# An antibody Fv against 2-oxo-4-hydroxy-4-carboxy-5-ureidoimidazoline decarboxylase

A phenylalanine on a target helix, flanked by glutamates and small alanines, marks this site on 2-oxo-4-hydroxy-4-carboxy-5-ureidoimidazoline decarboxylase from Actinomycetota. All structures and binding outcomes here are computed predictions, not measurements.

Target sequence: MRELPRELSADELAPLFSGRTRLVDELAARDNPLVIAEEVALALPEEDRFAALAAHPRIGERSPEQHGGDTDVLAELARLNEEYERRFGFAFVVFVDGRPREKLLPVLRERLGRTRDQELETGLRELCRIARSRWTRTT

Starting Fv: VH: DVHLQESGPGLVKPSQSLSLTCYVTGYPINFRFISTWIRQFPGNKLEWMGYIIGPGLINYNPSLKNRISITRDTSKNQFFLKLNSVTAEDTASYYCAASFVKNGYPKHYWGQGTTLTVSS VL: QIVLTQSPAIMSASPGEKVTLTCSASSTVRSSYLYWYQQKPGSSPKLWIYSSSYLASGVPARFSGSGSGTSYSLTISSLEAEDGASYFCHQNTDHSKTFGGGTKLEIK

Structure prediction before any mutation:
Amino acid sequence: MRELPRELSADELAPLFSGRTRLVDELAARDNPLVIAEEVALALPEEDRFAALAAHPRIGERSPEQHGGDTDVLAELARLNEEYERRFGFAFVVFVDGRPREKLLPVLRERLGRTRDQELETGLRELCRIARSRWTRTT
Amino acid sequence: DVHLQESGPGLVKPSQSLSLTCYVTGYPINFRFISTWIRQFPGNKLEWMGYIIGPGLINYNPSLKNRISITRDTSKNQFFLKLNSVTAEDTASYYCAASFVKNGYPKHYWGQGTTLTVSS
Amino acid sequence: QIVLTQSPAIMSASPGEKVTLTCSASSTVRSSYLYWYQQKPGSSPKLWIYSSSYLASGVPARFSGSGSGTSYSLTISSLEAEDGASYFCHQNTDHSKTFGGGTKLEIK
């Protein structure tokens, strides 16, 4: 696993955050971008915080952190993810940490019960954890 | 291919409301889509008017906040501008614009603009 | 509300010249929130430079952007005839977004 770098270009950051968003451009201007990522993300204007989450693929879509699961679990995740997006207006973002998809169902159900402000913050923190994991696991 | 097209009346009388529609094709207006209105006055000055994003989160230019309404209808793939109590100073070209990330890249689209004249 | 000032309003230059357009902000603007737009007569503005220094898709390499804080510039290293247009800086900080008054670049 690679150590967190002192500098990353916007081109190197973009795949870690699933797109070239303002979060990526702001981080590229900073030292230790993956260390400070949450601080920078939470300080963005609201529209840019939404955009950072909007770039992330839905759970069950192609992603290096997501691994198989049966079709009933995938269907329920898709249904709950649609409900999440409808309720909050941004994607459900979770650092899977190697968990199978069926263990994410109770996480998604519990987070559906939170406030929109809580989920905006949680989603951004999870996005940053995913980005660090993507970096440290790249060989 | 994403396309935005403004539509409106061309001429509005003072004290009335102007209403514009932005027709969007090639991409759905969803939570990823930032729907924006900008206007350009005679003499080329540009003014950002406001946007709607996410679950219906709205942000308006403070100079317009008491007169402006931005709404959308995702089932028709359209978004709208209403500006109340217009005066001749609201004569401008009005643009709708879109921002979103597609396939990992930021995309920015503007309509061609429509001129709206406020005249008695 | 952050006021962006672009001077002069009209600038003339010949093909092959280096041209620098300036944008001055009334208060600090983060470089990642500073944009440049190009607008040709009869057309809508096009995003030209984003995050103060990154070229939008299809923008020729002769264009560059730089600056920080309250002072930003757009530079054309060797002017070409098709570069004649109005150029606007734009900032997107917090709850408001503002444009500069623009500089019209005329080709001699």

Binder residues carry the prefix H: (heavy chain) or L: (light chain), and target residues carry none. Numbering is sequential along each chain. Each mutant is made from, and compared with, the running best, initially the starting Fv.

## CDR-H2 and CDR-L1

H:p.Gly54Ala adds a methyl group to a CDR-H2 glycine that grazes Phe50 and Gly89. Predicted affinity falls. The alanine finds no steady partner, and neighbouring H:Pro55 loses Phe50, Phe88 and Gly89. The loop may need glycine's small size or backbone freedom to lie against this surface.

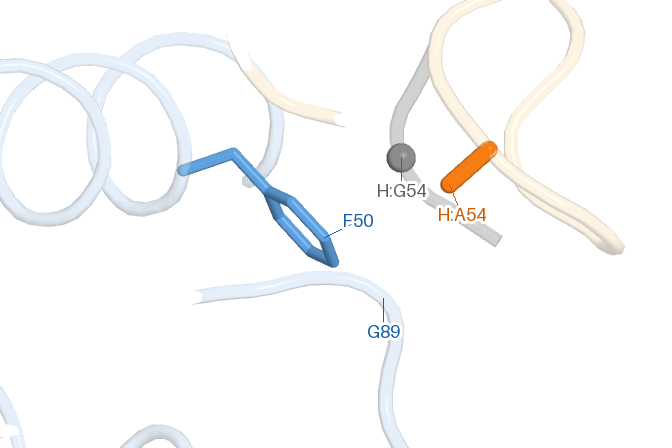
H:p.Gly54Ala beside Phe50 and Gly89, with the old side chain in gray, the new one in orange and target residues in blue. Each close-up shows one of several predicted models, with close polar atoms joined by dashes; the text follows the consensus of the predictions, so the two can differ.

L:p.Tyr33Leu replaces a CDR-L1 ring that rests against Arg22 and Pro45. The mutant is less likely to bind, by the model. Its placement on the target is too uncertain for contacts to be read, so any need for the ring is only an inference.

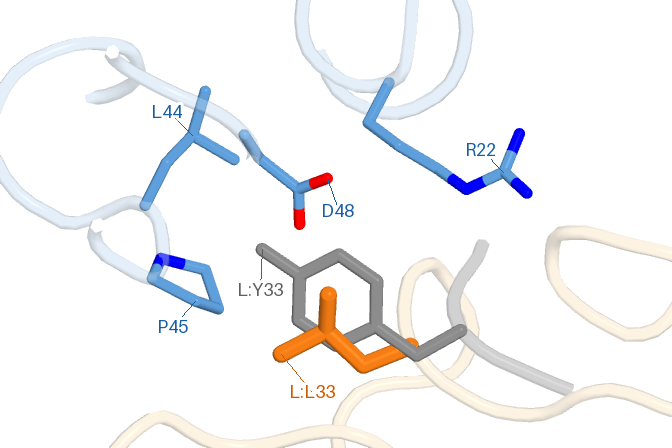
L:p.Tyr33Leu with Arg22, Leu44, Pro45 and Asp48.

H:p.Ile53Phe + H:p.Gly56Asp alters a CDR-H2 isoleucine lying against Phe50 and a glycine with no stable contact. Predicted affinity rises sharply, and the pair enters the running best. H:Phe53 spans Glu47, Phe50 and Ala51, while H:Asp56 stays unengaged. Elsewhere H:Leu57 reaches Glu47, L:Asp94 comes near that same acid, and L:Ser32 slips off Asp25. Broader coverage by the ring is a plausible cause, but neither replacement is tested alone.

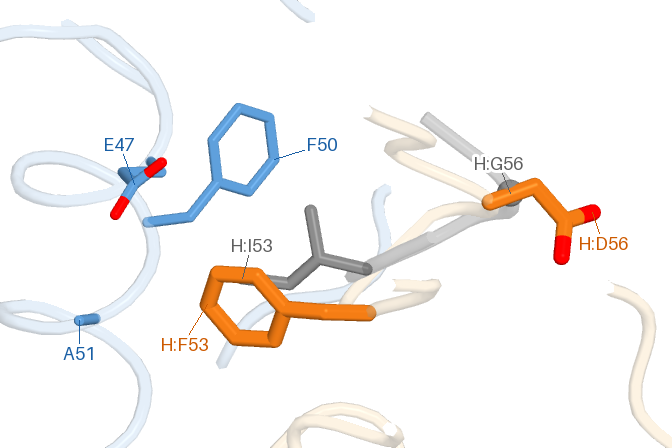
H:p.Ile53Phe + H:p.Gly56Asp with Glu47, Phe50 and Ala51.

L:p.Tyr33Ser shortens the tyrosine, which now hydrogen-bonds to Asp48 as well as touching Arg22 and Pro45. The modelled interface deteriorates severely. Serine makes only a hydrogen bond to Arg22, while H:Phe53 loses Ala51 and H:Leu57 loses Glu47. Neither leucine nor serine substitutes, suggesting that this position needs tyrosine's combination of a flat ring and a far-reaching hydroxyl.

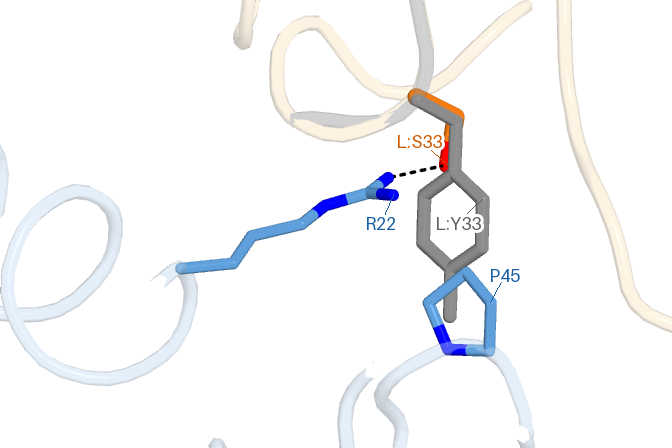
L:p.Tyr33Ser with Arg22 and Pro45, the old binder superposed on the new pose.

H:p.Leu57Ser + H:p.Asn59Ile exchanges a CDR-H2 leucine packed against Glu47 and an asparagine that only brushes it. The mutant is predicted to bind worse. The serine skims Glu46, Phe50 and Arg116, the isoleucine holds no contact, and H:Phe53 loses Ala51. Reduced nonpolar cover at H:57 may be responsible, although the two effects cannot be separated.

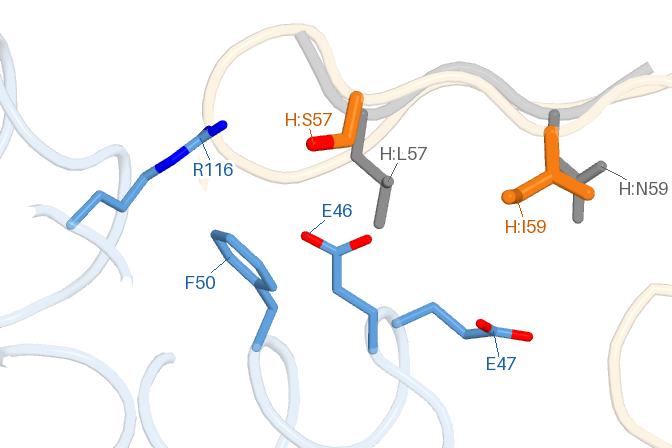
H:p.Leu57Ser + H:p.Asn59Ile with Glu46, Glu47, Phe50 and Arg116.

## Around Glu47 and Arg22

H:p.Ile34Lys puts a positive charge at a CDR-H1 position with no lasting target contact. The modelled interface improves, and the lysine joins the running best. It lies along Glu47 and forms a salt bridge with it, probably because its long, flexible chain can deliver an opposite charge where isoleucine offers neither reach nor charge.

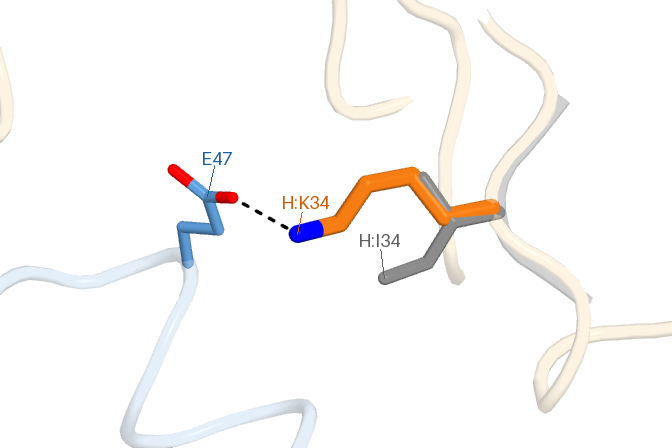
H:p.Ile34Lys with Glu47.

L:p.Tyr35Val removes a CDR-L1 hydrogen bond to Arg22. Predicted affinity is essentially unchanged, and the tyrosine stays. Valine does not engage the target, and L:Tyr54 loses its contact with Ala10. The hydrogen bond appears dispensable, perhaps because other light-chain residues also meet Arg22.

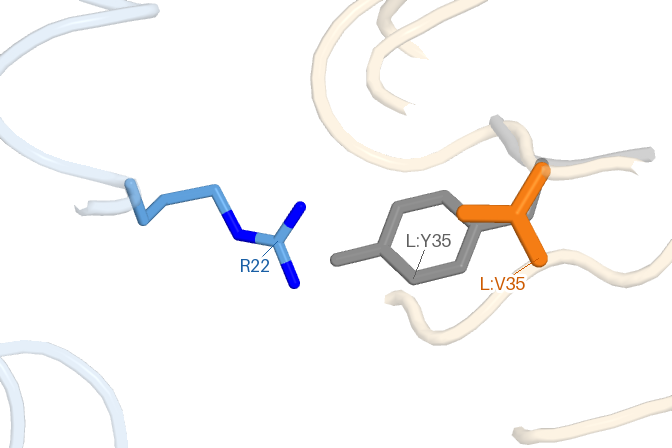
L:p.Tyr35Val with Arg22.

L:p.Asp94Ser neutralises a CDR-L3 aspartate that touches Pro45 and sits near the like charge of Glu47. The mutant is about as likely to bind, by the model, and is not retained. Serine keeps the Pro45 contact, and L:Asn92 gains a backbone hydrogen bond with Arg22. Any repulsion seems mild, possibly because H:Lys34 already offsets the charge on Glu47.

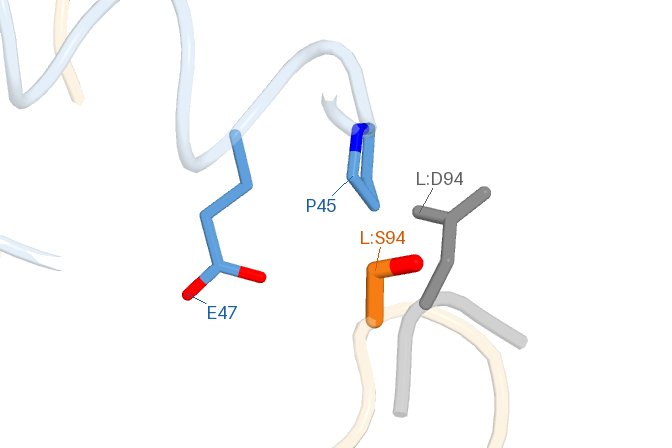
L:p.Asp94Ser with Pro45 and Glu47.

## The Gly89 loop and other heavy-chain surroundings

H:p.Phe31Leu + L:p.Asn92Phe changes a CDR-H1 ring nestled among Ala54, Glu85, Gly89, Phe90 and Ala91, and a CDR-L3 asparagine hydrogen-bonded to Arg22. Predicted affinity is lower. The leucine keeps only Gly89, and the new phenylalanine leans on Arg22. H:Arg32 loses its bond to the His56 backbone, H:Lys34 its packing with Glu47, and H:Val101 its contact with Ala55. Leucine probably underfills the patch, though the light-chain replacement may contribute.

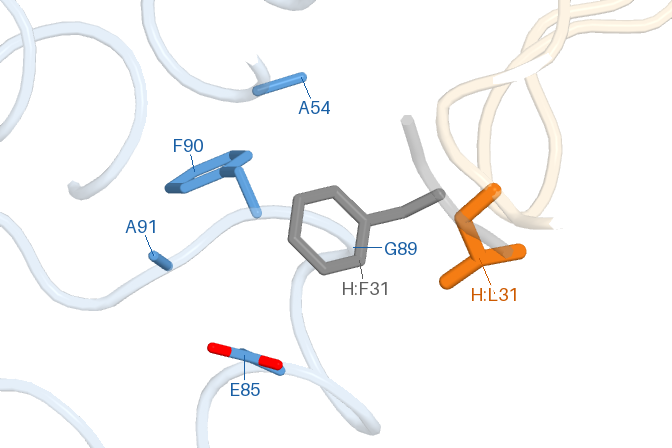
H:p.Phe31Leu with Ala54, Glu85, Gly89, Phe90 and Ala91.

H:p.Pro55Val replaces the CDR-H2 proline that sits against Phe50 and Gly89. The mutant is predicted to bind better and becomes the running best. Valine meets Arg86 and Gly89, while H:Phe53 and H:Leu57 give up their packing with Glu47. Freed from the proline ring, the loop may settle more comfortably, but the contacts alone do not explain the gain.

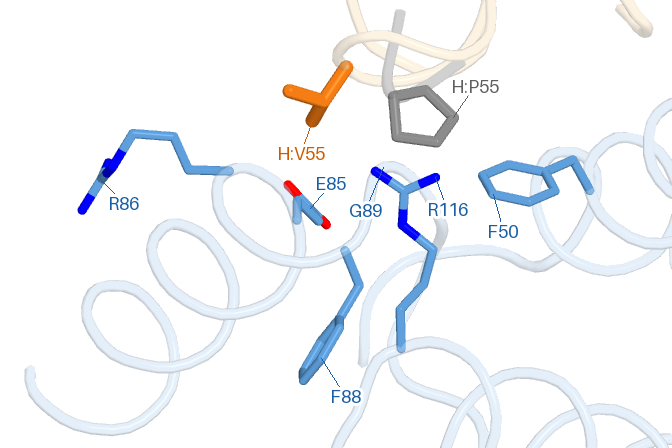
H:p.Pro55Val with Phe50, Arg86, Phe88 and Gly89.

H:p.His108Glu introduces an acid at a CDR-H3 position that does not hold the target. Predicted affinity stays level, and histidine is kept. The glutamate is equally unengaged, which probably explains the tolerance, and a new contact between H:Tyr105 and Arg20 brings no evident benefit.

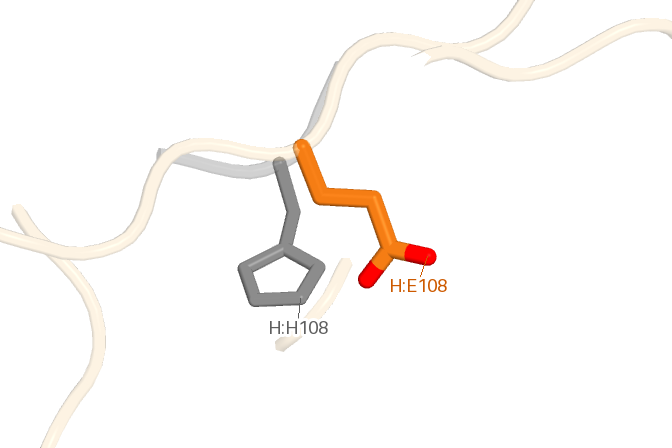
H:p.His108Glu, with no target residue near enough to draw.

H:p.Phe31Arg + L:p.Tyr54Ser replaces the ring in the Ala54 and Phe90 patch, and a CDR-L2 tyrosine resting on Ala10 and Arg20. The modelled interface deteriorates. The arginine nevertheless forms a salt bridge with Glu85, hydrogen-bonds to the backbones of Ala54 and His56, and touches Phe90 and Ala91. The serine hydrogen-bonds to Arg20. As in the H:Leu31 mutant, H:Arg32 loses His56 and H:Val101 loses Ala55. The new polar bonds apparently fail to repay the lost aromatic packing, although which ring matters more is unresolved.

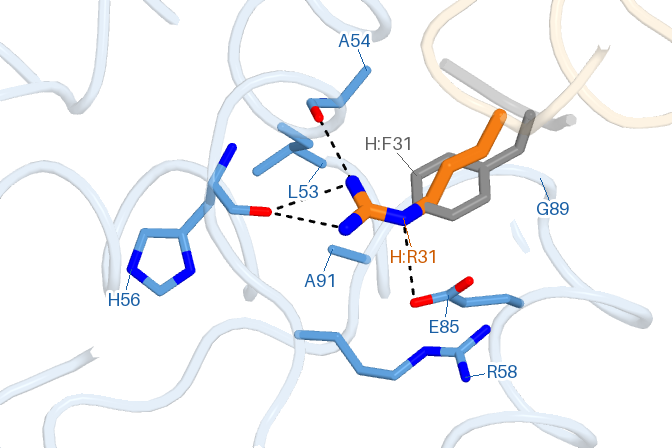
H:p.Phe31Arg with Ala54, His56, Glu85, Gly89 and Ala91.

## CDR-L3 and the rim of the interface

L:p.Asn92Ser trims an asparagine that by now only grazes Arg22. The mutant is predicted to bind about equally well, so the running best stands. Serine makes the same glancing contact, consistent with a position where either small polar residue serves.

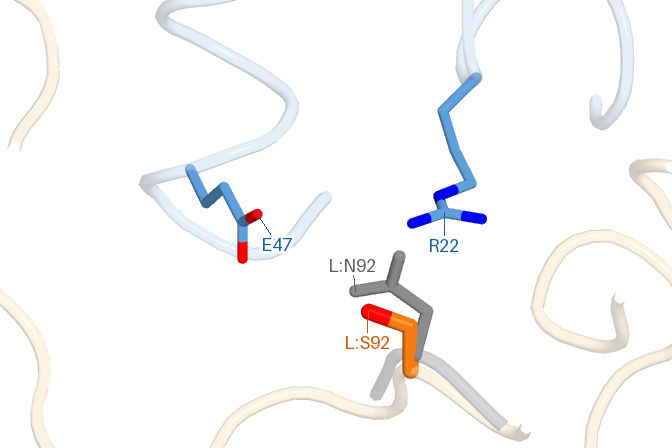
L:p.Asn92Ser with Arg22 and Glu47.

H:p.Phe33Leu + L:p.Asp94Ser combines a CDR-H1 position lacking stable contacts with the aspartate beside Pro45 and Glu47. Predicted affinity holds steady, and neither replacement is carried forward. The leucine stays off the target and the serine keeps Pro45, while H:Arg32 loses packing with Ala54 and L:Tyr33 with Pro45. These losses are either minor or offset by removing the charge.

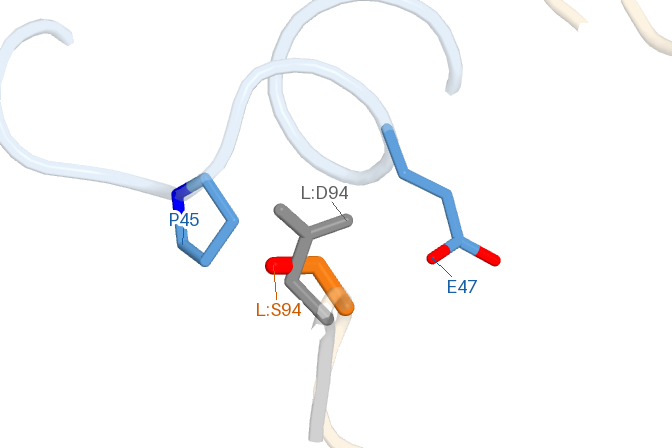
L:p.Asp94Ser with Pro45 and Glu47.

L:p.Asp94Ser is next made alone in the H:Val55 background, where the aspartate still touches Pro45 near Glu47. The modelled interface neither improves nor deteriorates, and aspartate remains. This time serine only brushes Glu47, and L:Arg30 approaches the like-charged target Arg30. The acid at L:94 again seems to cost little.

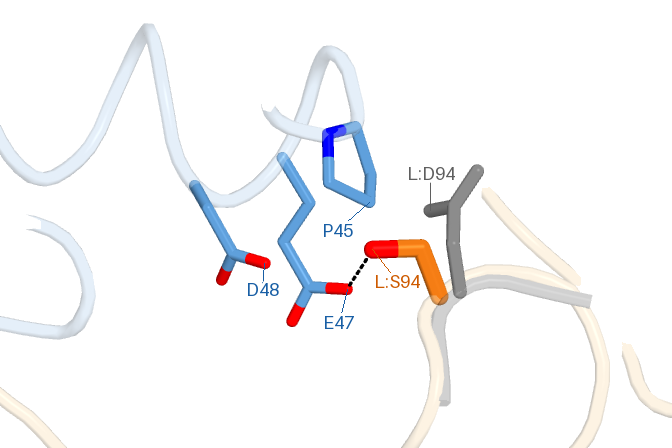
L:p.Asp94Ser with Pro45, Glu47 and Asp48.

H:p.Phe100Leu shrinks a CDR-H3 residue with no persistent target contact. Predicted affinity is similar, and the replacement is dropped. Leucine also makes no contact, and L:Arg30 again nears target Arg30. The ring is presumably not needed to shape the binding surface.

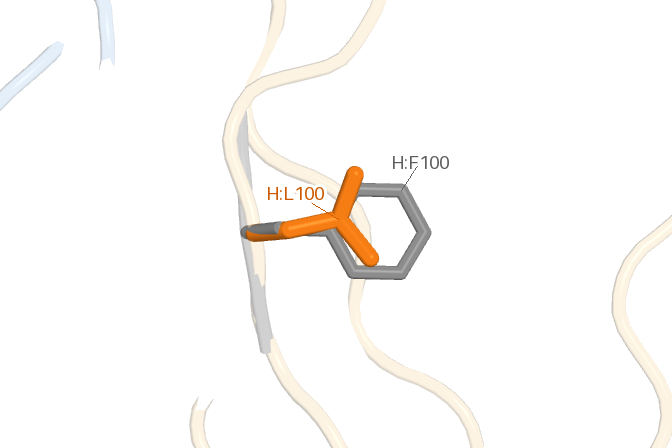
H:p.Phe100Leu, with no target residue within drawing range.

L:p.Tyr35Gln replaces a tyrosine now only in fleeting contact with Arg22. The mutant is no more or less likely to bind, by the model, and is set aside. Glutamine touches Arg22 just as lightly. Together with the valine result, this suggests that L:35 contributes little.

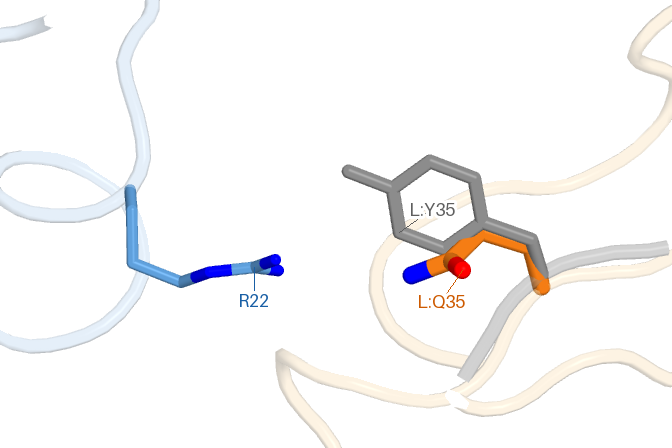
L:p.Tyr35Gln with Arg22.

## What the target asks of a binder

The best design overall carries H:p.Ile34Lys + H:p.Ile53Phe + H:p.Pro55Val + H:p.Gly56Asp. Its predicted affinity is far higher than that of the starting Fv, and its interface is modelled with confidence.

Final Fv: VH: DVHLQESGPGLVKPSQSLSLTCYVTGYPINFRFKSTWIRQFPGNKLEWMGYIFGVDLINYNPSLKNRISITRDTSKNQFFLKLNSVTAEDTASYYCAASFVKNGYPKHYWGQGTTLTVSS VL: QIVLTQSPAIMSASPGEKVTLTCSASSTVRSSYLYWYQQKPGSSPKLWIYSSSYLASGVPARFSGSGSGTSYSLTISSLEAEDGASYFCHQNTDHSKTFGGGTKLEIK

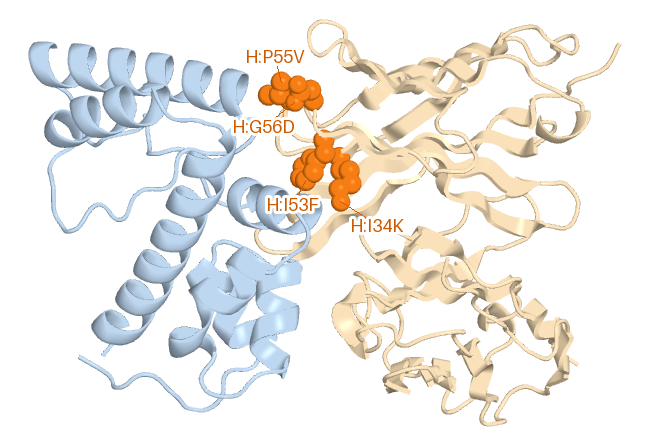
The final complex, with the target in pale blue, the binder in pale orange and side chains that differ from the start as orange spheres.

The predictions favor aromatic side chains on the target's main patches. Tyrosine at L:33, covering Arg22 and Pro45 and bonding to Asp48, has the most direct support. Phenylalanine at H:53 over Phe50 and Ala51, and at H:31 between Ala54 and Phe90, is supported only by paired replacements, as are H:Leu57 and L:Tyr54. Valine is preferred to proline at H:55, beside Arg86 and Gly89, and glycine to alanine at H:54.

Among charged contacts, the predictions favor lysine at H:34 opposite Glu47, which in the final model also pairs with L:Lys97 and hydrogen-bonds to H:Tyr51. Contacts from L:Arg30 to Glu26, L:Ser51 to Asp25 and the H:Gly104 backbone to Arg20 recur but are untested.

The replacements tried at L:35, L:94, H:33, H:100 and H:108, and serine at L:92, make little predicted difference. The changes to avoid are those that crowd H:54, shrink well-packed side chains, or trade the interface's aromatic rings for polar groups, even when new hydrogen bonds appear.